# Mutating a minibinder against a Spirochaetota helix-turn-helix domain protein

Target sequence: MNRIVHEQSRLKILVHLSAAEAVSFPELKEALGMTAGNLSIQLKTLEENGYIESEKSFVDNKPRTNLRITEAGRDALVEYLEEMEALLASLKKGNGGRS

Starting binder sequence: DEAEVELVKDKDGDIDFFLFRFKDENGEEVAKVFLGRKGGKISRDELGKYSYIKAKKVDARIVIKILKLLKRAKKEDPSLYYEFASIFFEALFN

Backbone model:
């Protein structure tokens, strides 16, 4: 199981970005209800793993950082979801009972 | 393959249900799934009346896997169902 994706804050970030084009740091912070410090740490972890990337742009000559999910991030999210479903399916197999 | 996920709200903003729409490469709808307490049939014309309700476009593989996970969890471990449902709804619609 992918521990990077499994962590709730990072899972929320990946799912949110999978449904959006590119999102600024303040927009993502407000959307997910996270503190700036925690969000920054989680984004750094996701970027270090190649699951998101940041993009700089300028609005009125002011720098702006946008976040987006990568192909690797989408793939990792799909694999995580598959593994969790399979794990839950395997829990249904109890003891070797009868019937 | 592309899926749309919509919150369907009444005019007061209360959530009626979540609608998952799956479309093929030609944009034709091949499936729809309702998830929520007030599940019901809503015509395409009625959805148009709620067009300001946010719709998210997500890779169909992601949406299919989310739906399969939620259905499995609801059957096998309801506490995990509520946990994942909360995560996915917040992530998709905030």
């Amino acid at each position: 199981m992918n521990r990077i994706v499994h962590e709730q804050s990072r899972l929320k970030i990946l799912v949110h970005l999978s449904a959006a084009e590119a999102v600024s740091f303040p927009e993502l912070k407000e959307a997910l209800g996270m503190t700036a410090g925690n969000l920054s740490i989680q984004l750094k972890t996701l970027e270090e793993n190649g699951y998101i990337e940041s993009e700089k742009s300028f609005v009125d000559n002011k720098p702006r950082t946008n976040l987006r999910i990568t192909e690797a991030g989408r793939d990792a999210l799909v694999e995580y979801l598959e593994e969790m479903e399979a794990l839950l399916a395997s829990l249904k197999k109890g003891n070797g009972g009868r019937s | 393959d592309e899926a749309e996920v919509e919150l369907v709200k009444d005019k007061d903003g209360d959530i009626d249900f979540f609608l998952f729409r799956f479309k093929d490469e030609n944009g034709e709808e091949v499936a729809k799934v309702f998830l929520g307490r007030k599940g019901g049939k809503i015509s395409r014309d009625e959805l148009g009346k709620y067009s300001y309700i946010k719709a998210k476009k997500v890779d169909a593989r992601i949406v299919i896997k989310i739906l399969k996970l939620l259905k499995r969890a609801k059957k096998e471990d309801p506490s995990l169902y509520y946990e994942f449902a909360s995560i996915f709804f917040e992530a998709l619609f905030n």

All structures and effects on binding described here are computed predictions, untested by experiment.

## K9V/K68R/Y82Q

With the starting binder as parent, what do mutations in strand 1 and helices 2 and 3 do?

Result: The variant ranks about level, so the parent stays. Arg68 forms a salt bridge with target Glu85, which Lys68 only grazed, without evident benefit. Positions 9 and 82 make no steady target contact.

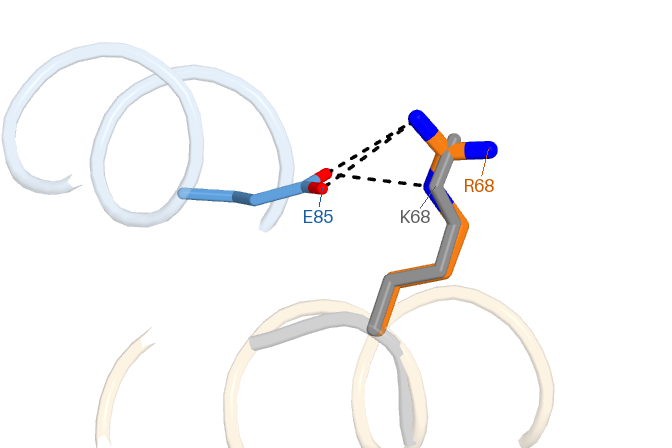
K68R beside target Glu85, with the old side chain gray, the new one orange and target residues blue. Here and below, any dashes link polar atoms that lie close in one sampled model; the text follows the consensus of the predictions, so the two can differ.

## D59N/E76S/L80F

What follows from neutralizing two acids and enlarging a helix 3 leucine?

Result: This variant ranks lower. On strand 4, Asn59 loses the salt bridge to target Arg74, and Ser76 gives up most of its packing with target Lys92. Phe80 gains packing against target Leu88, apparently without compensating.

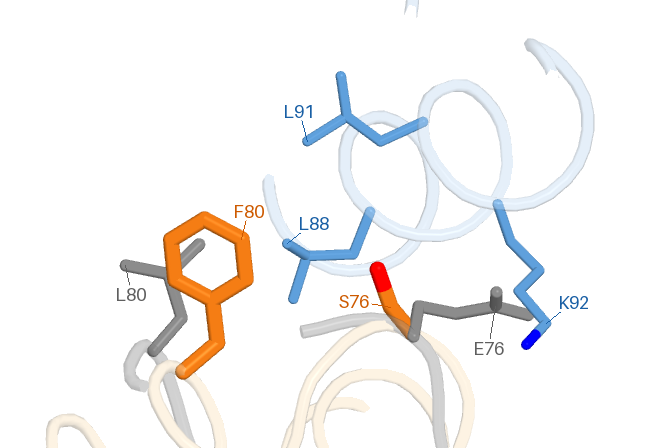
E76S/L80F near target Leu88, Leu91 and Lys92.

## V58R/K65I/K68E/A73V

How does the binder take a charged strand 4 residue and three helix 2 mutations?

Result: It ranks far lower, with no reliable binding pose. Isoleucine cannot replace Lys65's salt bridge to target Glu82, and Glu68 would put an acid near target Glu85. Either could contribute, as could replacing Val58, which rested on target Ser18 and Ala19.

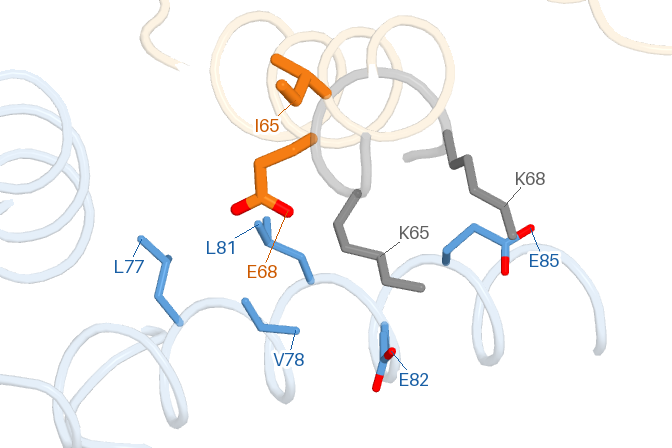
K65I/K68E laid onto the parent's pose, near target Leu81, Glu82 and Glu85.

## D59E/K68Q/E76R/E83R

What if two acids become arginines, alongside two milder mutations?

Result: The ranking is essentially unchanged. Arg76 packs against target Leu88, Ala89 and Leu91 and hydrogen-bonds to the backbone of the last two, while Glu59 loses the bridge to target Arg74. Gains and losses may cancel, or both may matter little.

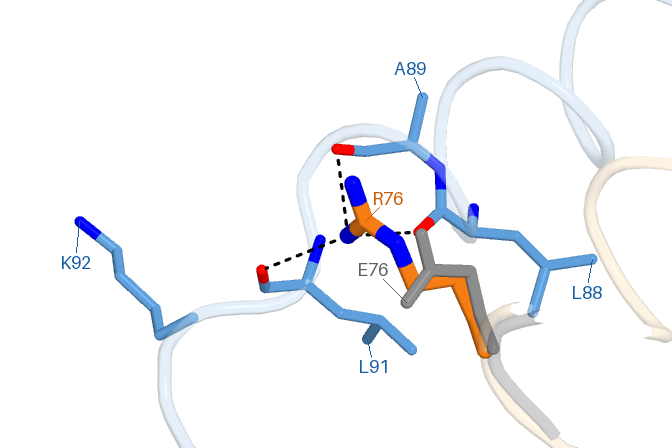
E76R with target Leu88, Ala89, Leu91 and Lys92.

## L69F/A73G/L80I

How do an aromatic ring and a glycine in helix 2 fare with an isoleucine in helix 3?

Result: The variant ranks much lower and has no dependable pose. Leu69 packed against target Met84 and Glu85, where a ring may fit poorly. Glycine could also loosen the helix.

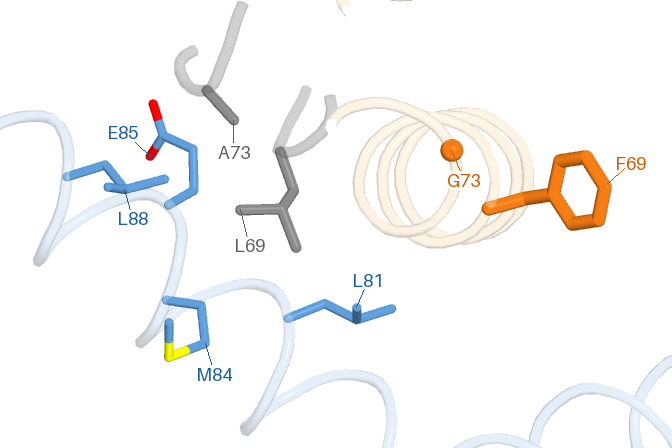
L69F/A73G placed on the parent's pose, near target Met84, Glu85 and Leu88.

## K57D/R72S/A91G

What happens when three binder side chains get shorter?

Result: The design ranks far lower, and its placement becomes uncertain. Arg72 in helix 2 bridged to target Glu85 and packed along Leu88 and Ala89. Serine has neither the charge nor the reach, making it a plausible but unproven cause.

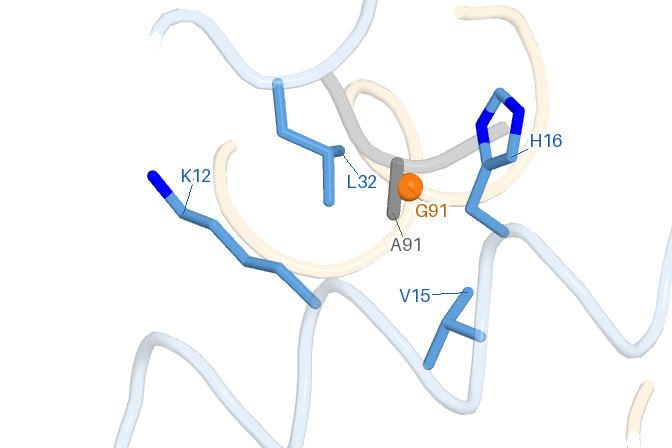
A91G near target Lys12, Val15 and His16.

## D77N/F88L/A91E

What comes of one loop mutation and two in helix 3?

Result: This combination ranks much lower. Replacing binder Phe88 with leucine trades target Val15 for Leu11 while keeping Leu81. Glu91 loses the backbone hydrogen bond to target His16, and binder Glu90 loses its bridge to target Lys12. Helix 3 may sit less well, despite a new hydrogen bond from binder Asn94 to target Ala31.

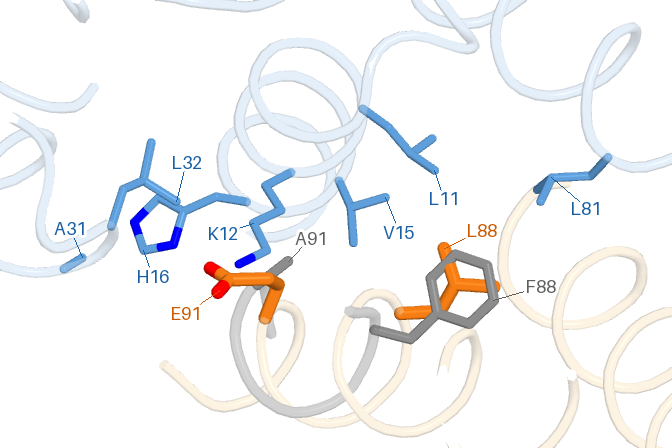
F88L/A91E among target Leu11, Lys12, Val15, His16 and Leu81.

## K68H/L69I/A73L/A91P

What do three helix 2 substitutions and a helix 3 proline do?

Result: They leave the variant ranking far lower, without a trustworthy pose. Proline may distort the backbone where Ala91 hydrogen-bonded to target His16, and branched Ile69 may not reproduce leucine's fit against target Met84.

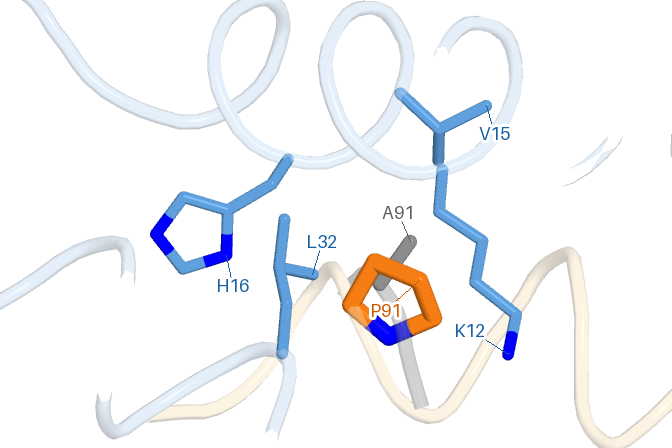
A91P near target Lys12, Val15 and His16.

## R72M/L80Y/I87E/A91V

How does the binder respond to methionine in helix 2 and three helix 3 mutations?

Result: It ranks far below the parent, and no clear pose emerges. Met72 is long but cannot form a salt bridge with target Glu85. Glu87 puts charge where isoleucine packed against target Gln8, Leu11 and Lys12, another possible cost.

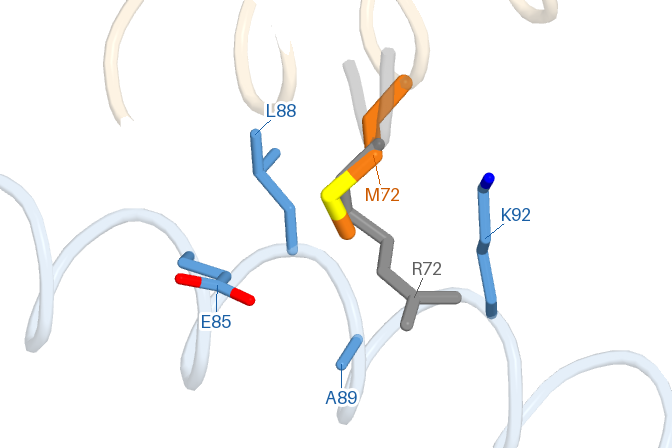
R72M near target Glu85, Leu88 and Ala89.

## R44L/S51P/I66M/E83L

What is the effect of four mutations spread across three helices and a loop?

Result: The rank hardly moves. Met66 packs against target Leu81 as isoleucine did, suggesting that either hydrophobic side chain serves. Leu83 only brushes target Gln8, and positions 44 and 51 have no lasting target contact.

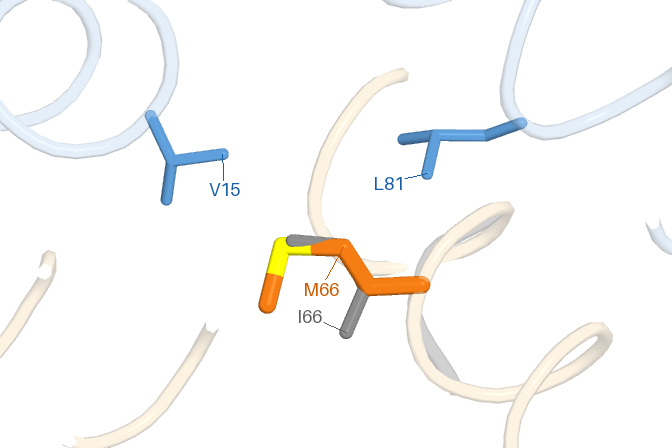
I66M with target Val15 and Leu81.

## L69I/A73G/E76G

What if helix 2 takes an isoleucine and two glycines?

Result: The variant ranks much lower, with no convincing pose. The glycines may destabilize the helix, and Gly76 has no side chain to lay against target Lys92. Leu69's packing on target Met84 may also be disturbed.

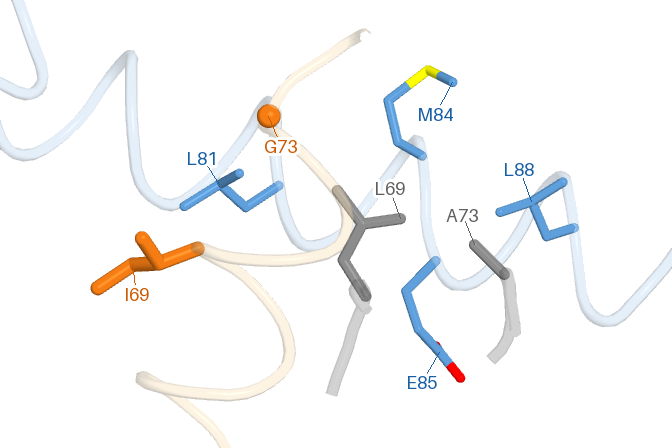
L69I/A73G overlaid on the parent's pose, near target Met84, Glu85 and Leu88.

## V58M/D59E/K65M/E76S

How do two methionines fare alongside changes to two acids?

Result: Together they rank far lower, leaving the pose unresolved. Met65 could mimic lysine's packing on target Val78 and Leu81, but not its attraction to Glu82. Met58 may also be bulky for valine's place beside target Ala19.

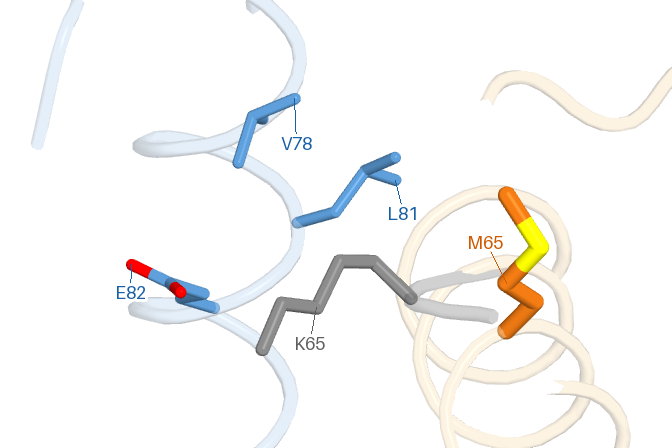
K65M set on the parent's pose, near target Val78, Leu81 and Glu82.

## V58E/E83L/F84H/F88V

What follows from replacing two helix 3 phenylalanines, with two further mutations?

Result: The design ranks much lower and cannot be placed reliably. Binder Phe84 covered target Met84, and Phe88 spanned target Val15 and Leu81. Polar histidine and small valine probably cover this hydrophobic surface poorly.

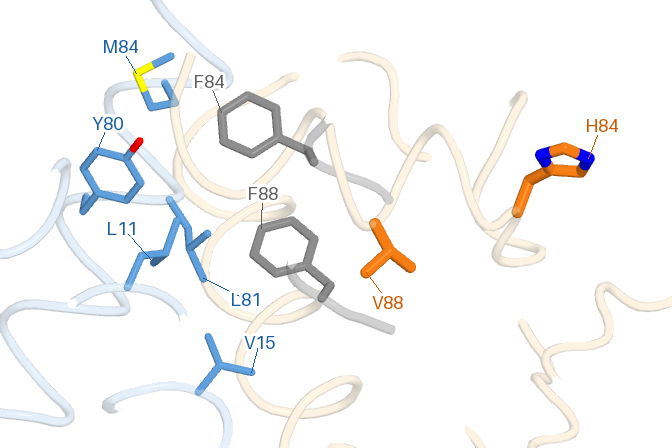
F84H/F88V laid onto the parent's pose, near target Val15, Leu81 and Met84.

## L35A/D59P/K68R/F84Y

What do two strand mutations do when joined by arginine in helix 2 and tyrosine in helix 3?

Result: The variant ranks higher and becomes the parent. Tyr84 keeps the packing on target Met84, adds Leu11 and Tyr80, and hydrogen-bonds to Tyr80. Its hydroxyl is a plausible contributor, though not tested alone. Pro59 forfeits the bridge to target Arg74, so that pairing appears dispensable. Arg68 only grazes target Glu85, and Ala35 makes no steady contact.

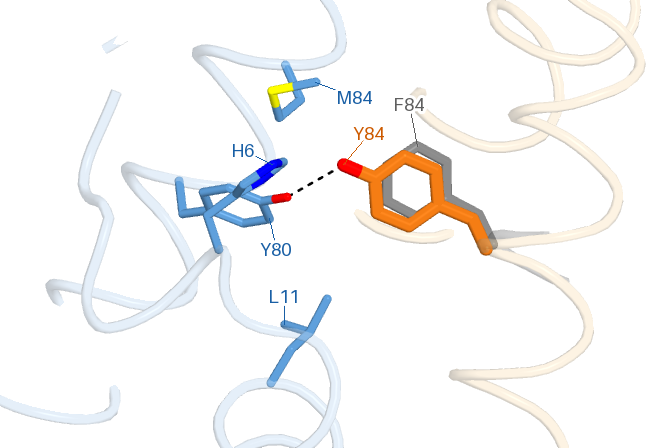
F84Y with target Leu11, Tyr80 and Met84.

## L69M/R72L/E83L/Y84R

How does this parent take three hydrophobic substitutions and an arginine?

Result: The variant ranks far lower, lacking a credible pose. Leu72 cannot pair with target Glu85, and Arg84 removes the ring that met target Tyr80 and Met84. Any separate effect of Met69 is hidden.

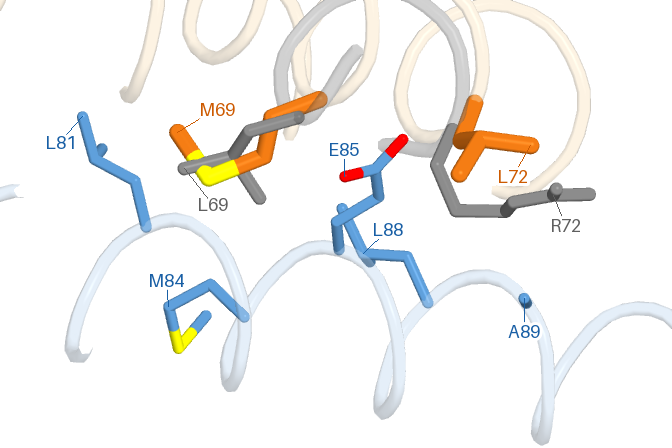
L69M/R72L near target Met84, Glu85 and Leu88.

## L69F/R72E/L80Q

What happens with a ring and a charge reversal in helix 2, plus glutamine in helix 3?

Result: This design ranks much lower, with no settled pose. Glu72 would face target Glu85, probably turning attraction into repulsion. The variant also replaces the leucines that packed against target Met84 and Leu88.

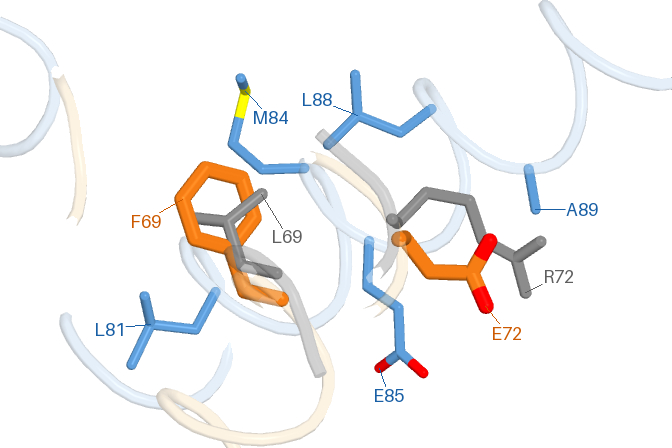
L69F/R72E near target Met84, Glu85 and Leu88.

## I15P/I66M/A85W

What do a loop proline, a helix 2 methionine and a helix 3 tryptophan bring?

Result: The variant ranks higher and takes over as parent. The contacts do not explain why. Pro15 and Trp85 have no steady target contact, and Met66 touches target Leu81 less than isoleucine did. Pro59 gains packing on target Ser18, while Lys56 and Tyr84 lose theirs on target Ala19 and Leu11, respectively. An effect on the binder's own fold is possible.

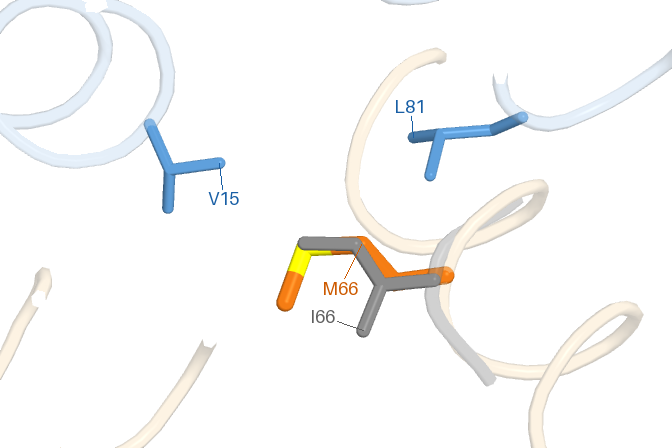
I66M near target Val15 and Leu81.

## R61L/I62F/K65R/N94F

What comes of three helix 2 mutations and a terminal phenylalanine?

Result: The design ranks far lower. Phe62 extends from target Leu77 to Val15, Ser18 and Leu81, Phe94 packs on target Ala31, and Arg65 keeps the bridge to target Glu82. However, Leu61 loses arginine's bridges to target Glu71 and Asp75, and binder Arg72 loses its bridge to target Glu85. Added packing apparently fails to make up for these losses.

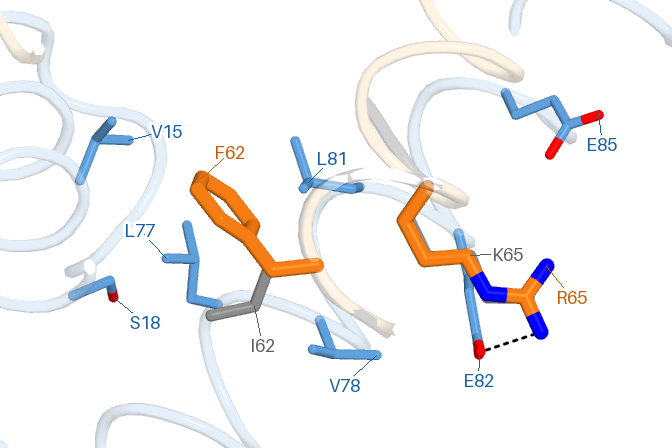
I62F/K65R among target Val15, Ser18, Leu77, Leu81 and Glu82.

## V33E/A91G/N94Q

How do an acid in strand 3 and two mutations near the C-terminus fare?

Result: The variant ranks about even with the parent, which stays. Gly91 loses alanine's packing on target Lys12 and Val15 but keeps the backbone hydrogen bond to His16, which may matter more. Gln94 packs on target Ala31, and Glu33 makes no steady contact.

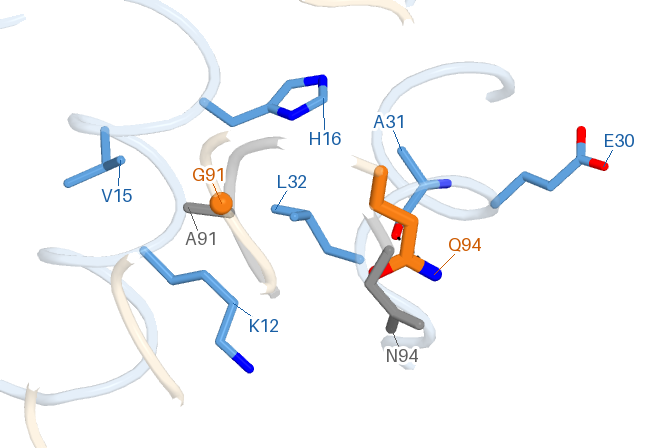
A91G/N94Q near target Lys12, Val15, His16 and Ala31.

## The final design

The best design combines L35A/D59P/K68R/F84Y with I15P/I66M/A85W. It ranks far higher than the start, and its interface is confidently predicted.

Final binder sequence: DEAEVELVKDKDGDPDFFLFRFKDENGEEVAKVFAGRKGGKISRDELGKYSYIKAKKVPARIVIKMLRLLKRAKKEDPSLYYEYWSIFFEALFN

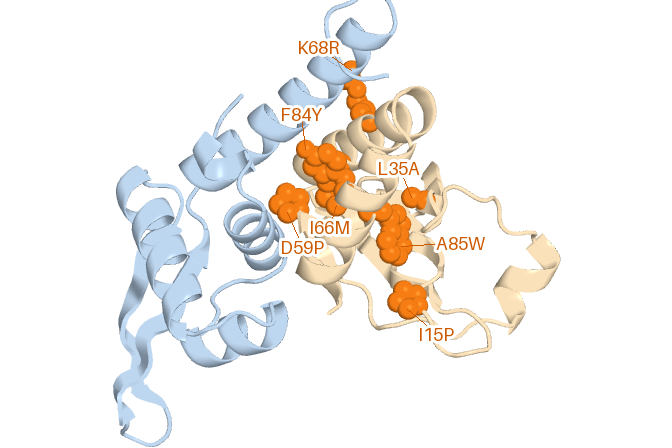
The final complex, with the target pale blue, the binder pale orange and side chains that differ from the start as orange spheres.

## What this target wants

The predictions favor basic side chains on binder helix 2 facing the target's acids: Arg61 to Glu71 and Asp75, Lys65 to Glu82, and Arg72 to Glu85, assisted by Arg68. Among them, hydrophobic Ile62 and Leu69 cover target Leu77 and Met84, while on strand 4 compact Val58 meets target Ala19.

On helix 3, they favor Tyr84 hydrogen-bonding to target Tyr80, hydrophobic Ile87 against target Leu11, aromatic Phe88 across target Val15 and Leu81, and Glu90 paired with target Lys12. Position 91 appears to need a small residue that preserves the backbone bond to target His16.

The models argue against removing those helix 2 charges, shrinking Phe88, enlarging residue 91, or replacing Val58, Leu69 or Ala73. Because mutations always came in groups, each of these preferences is an inference.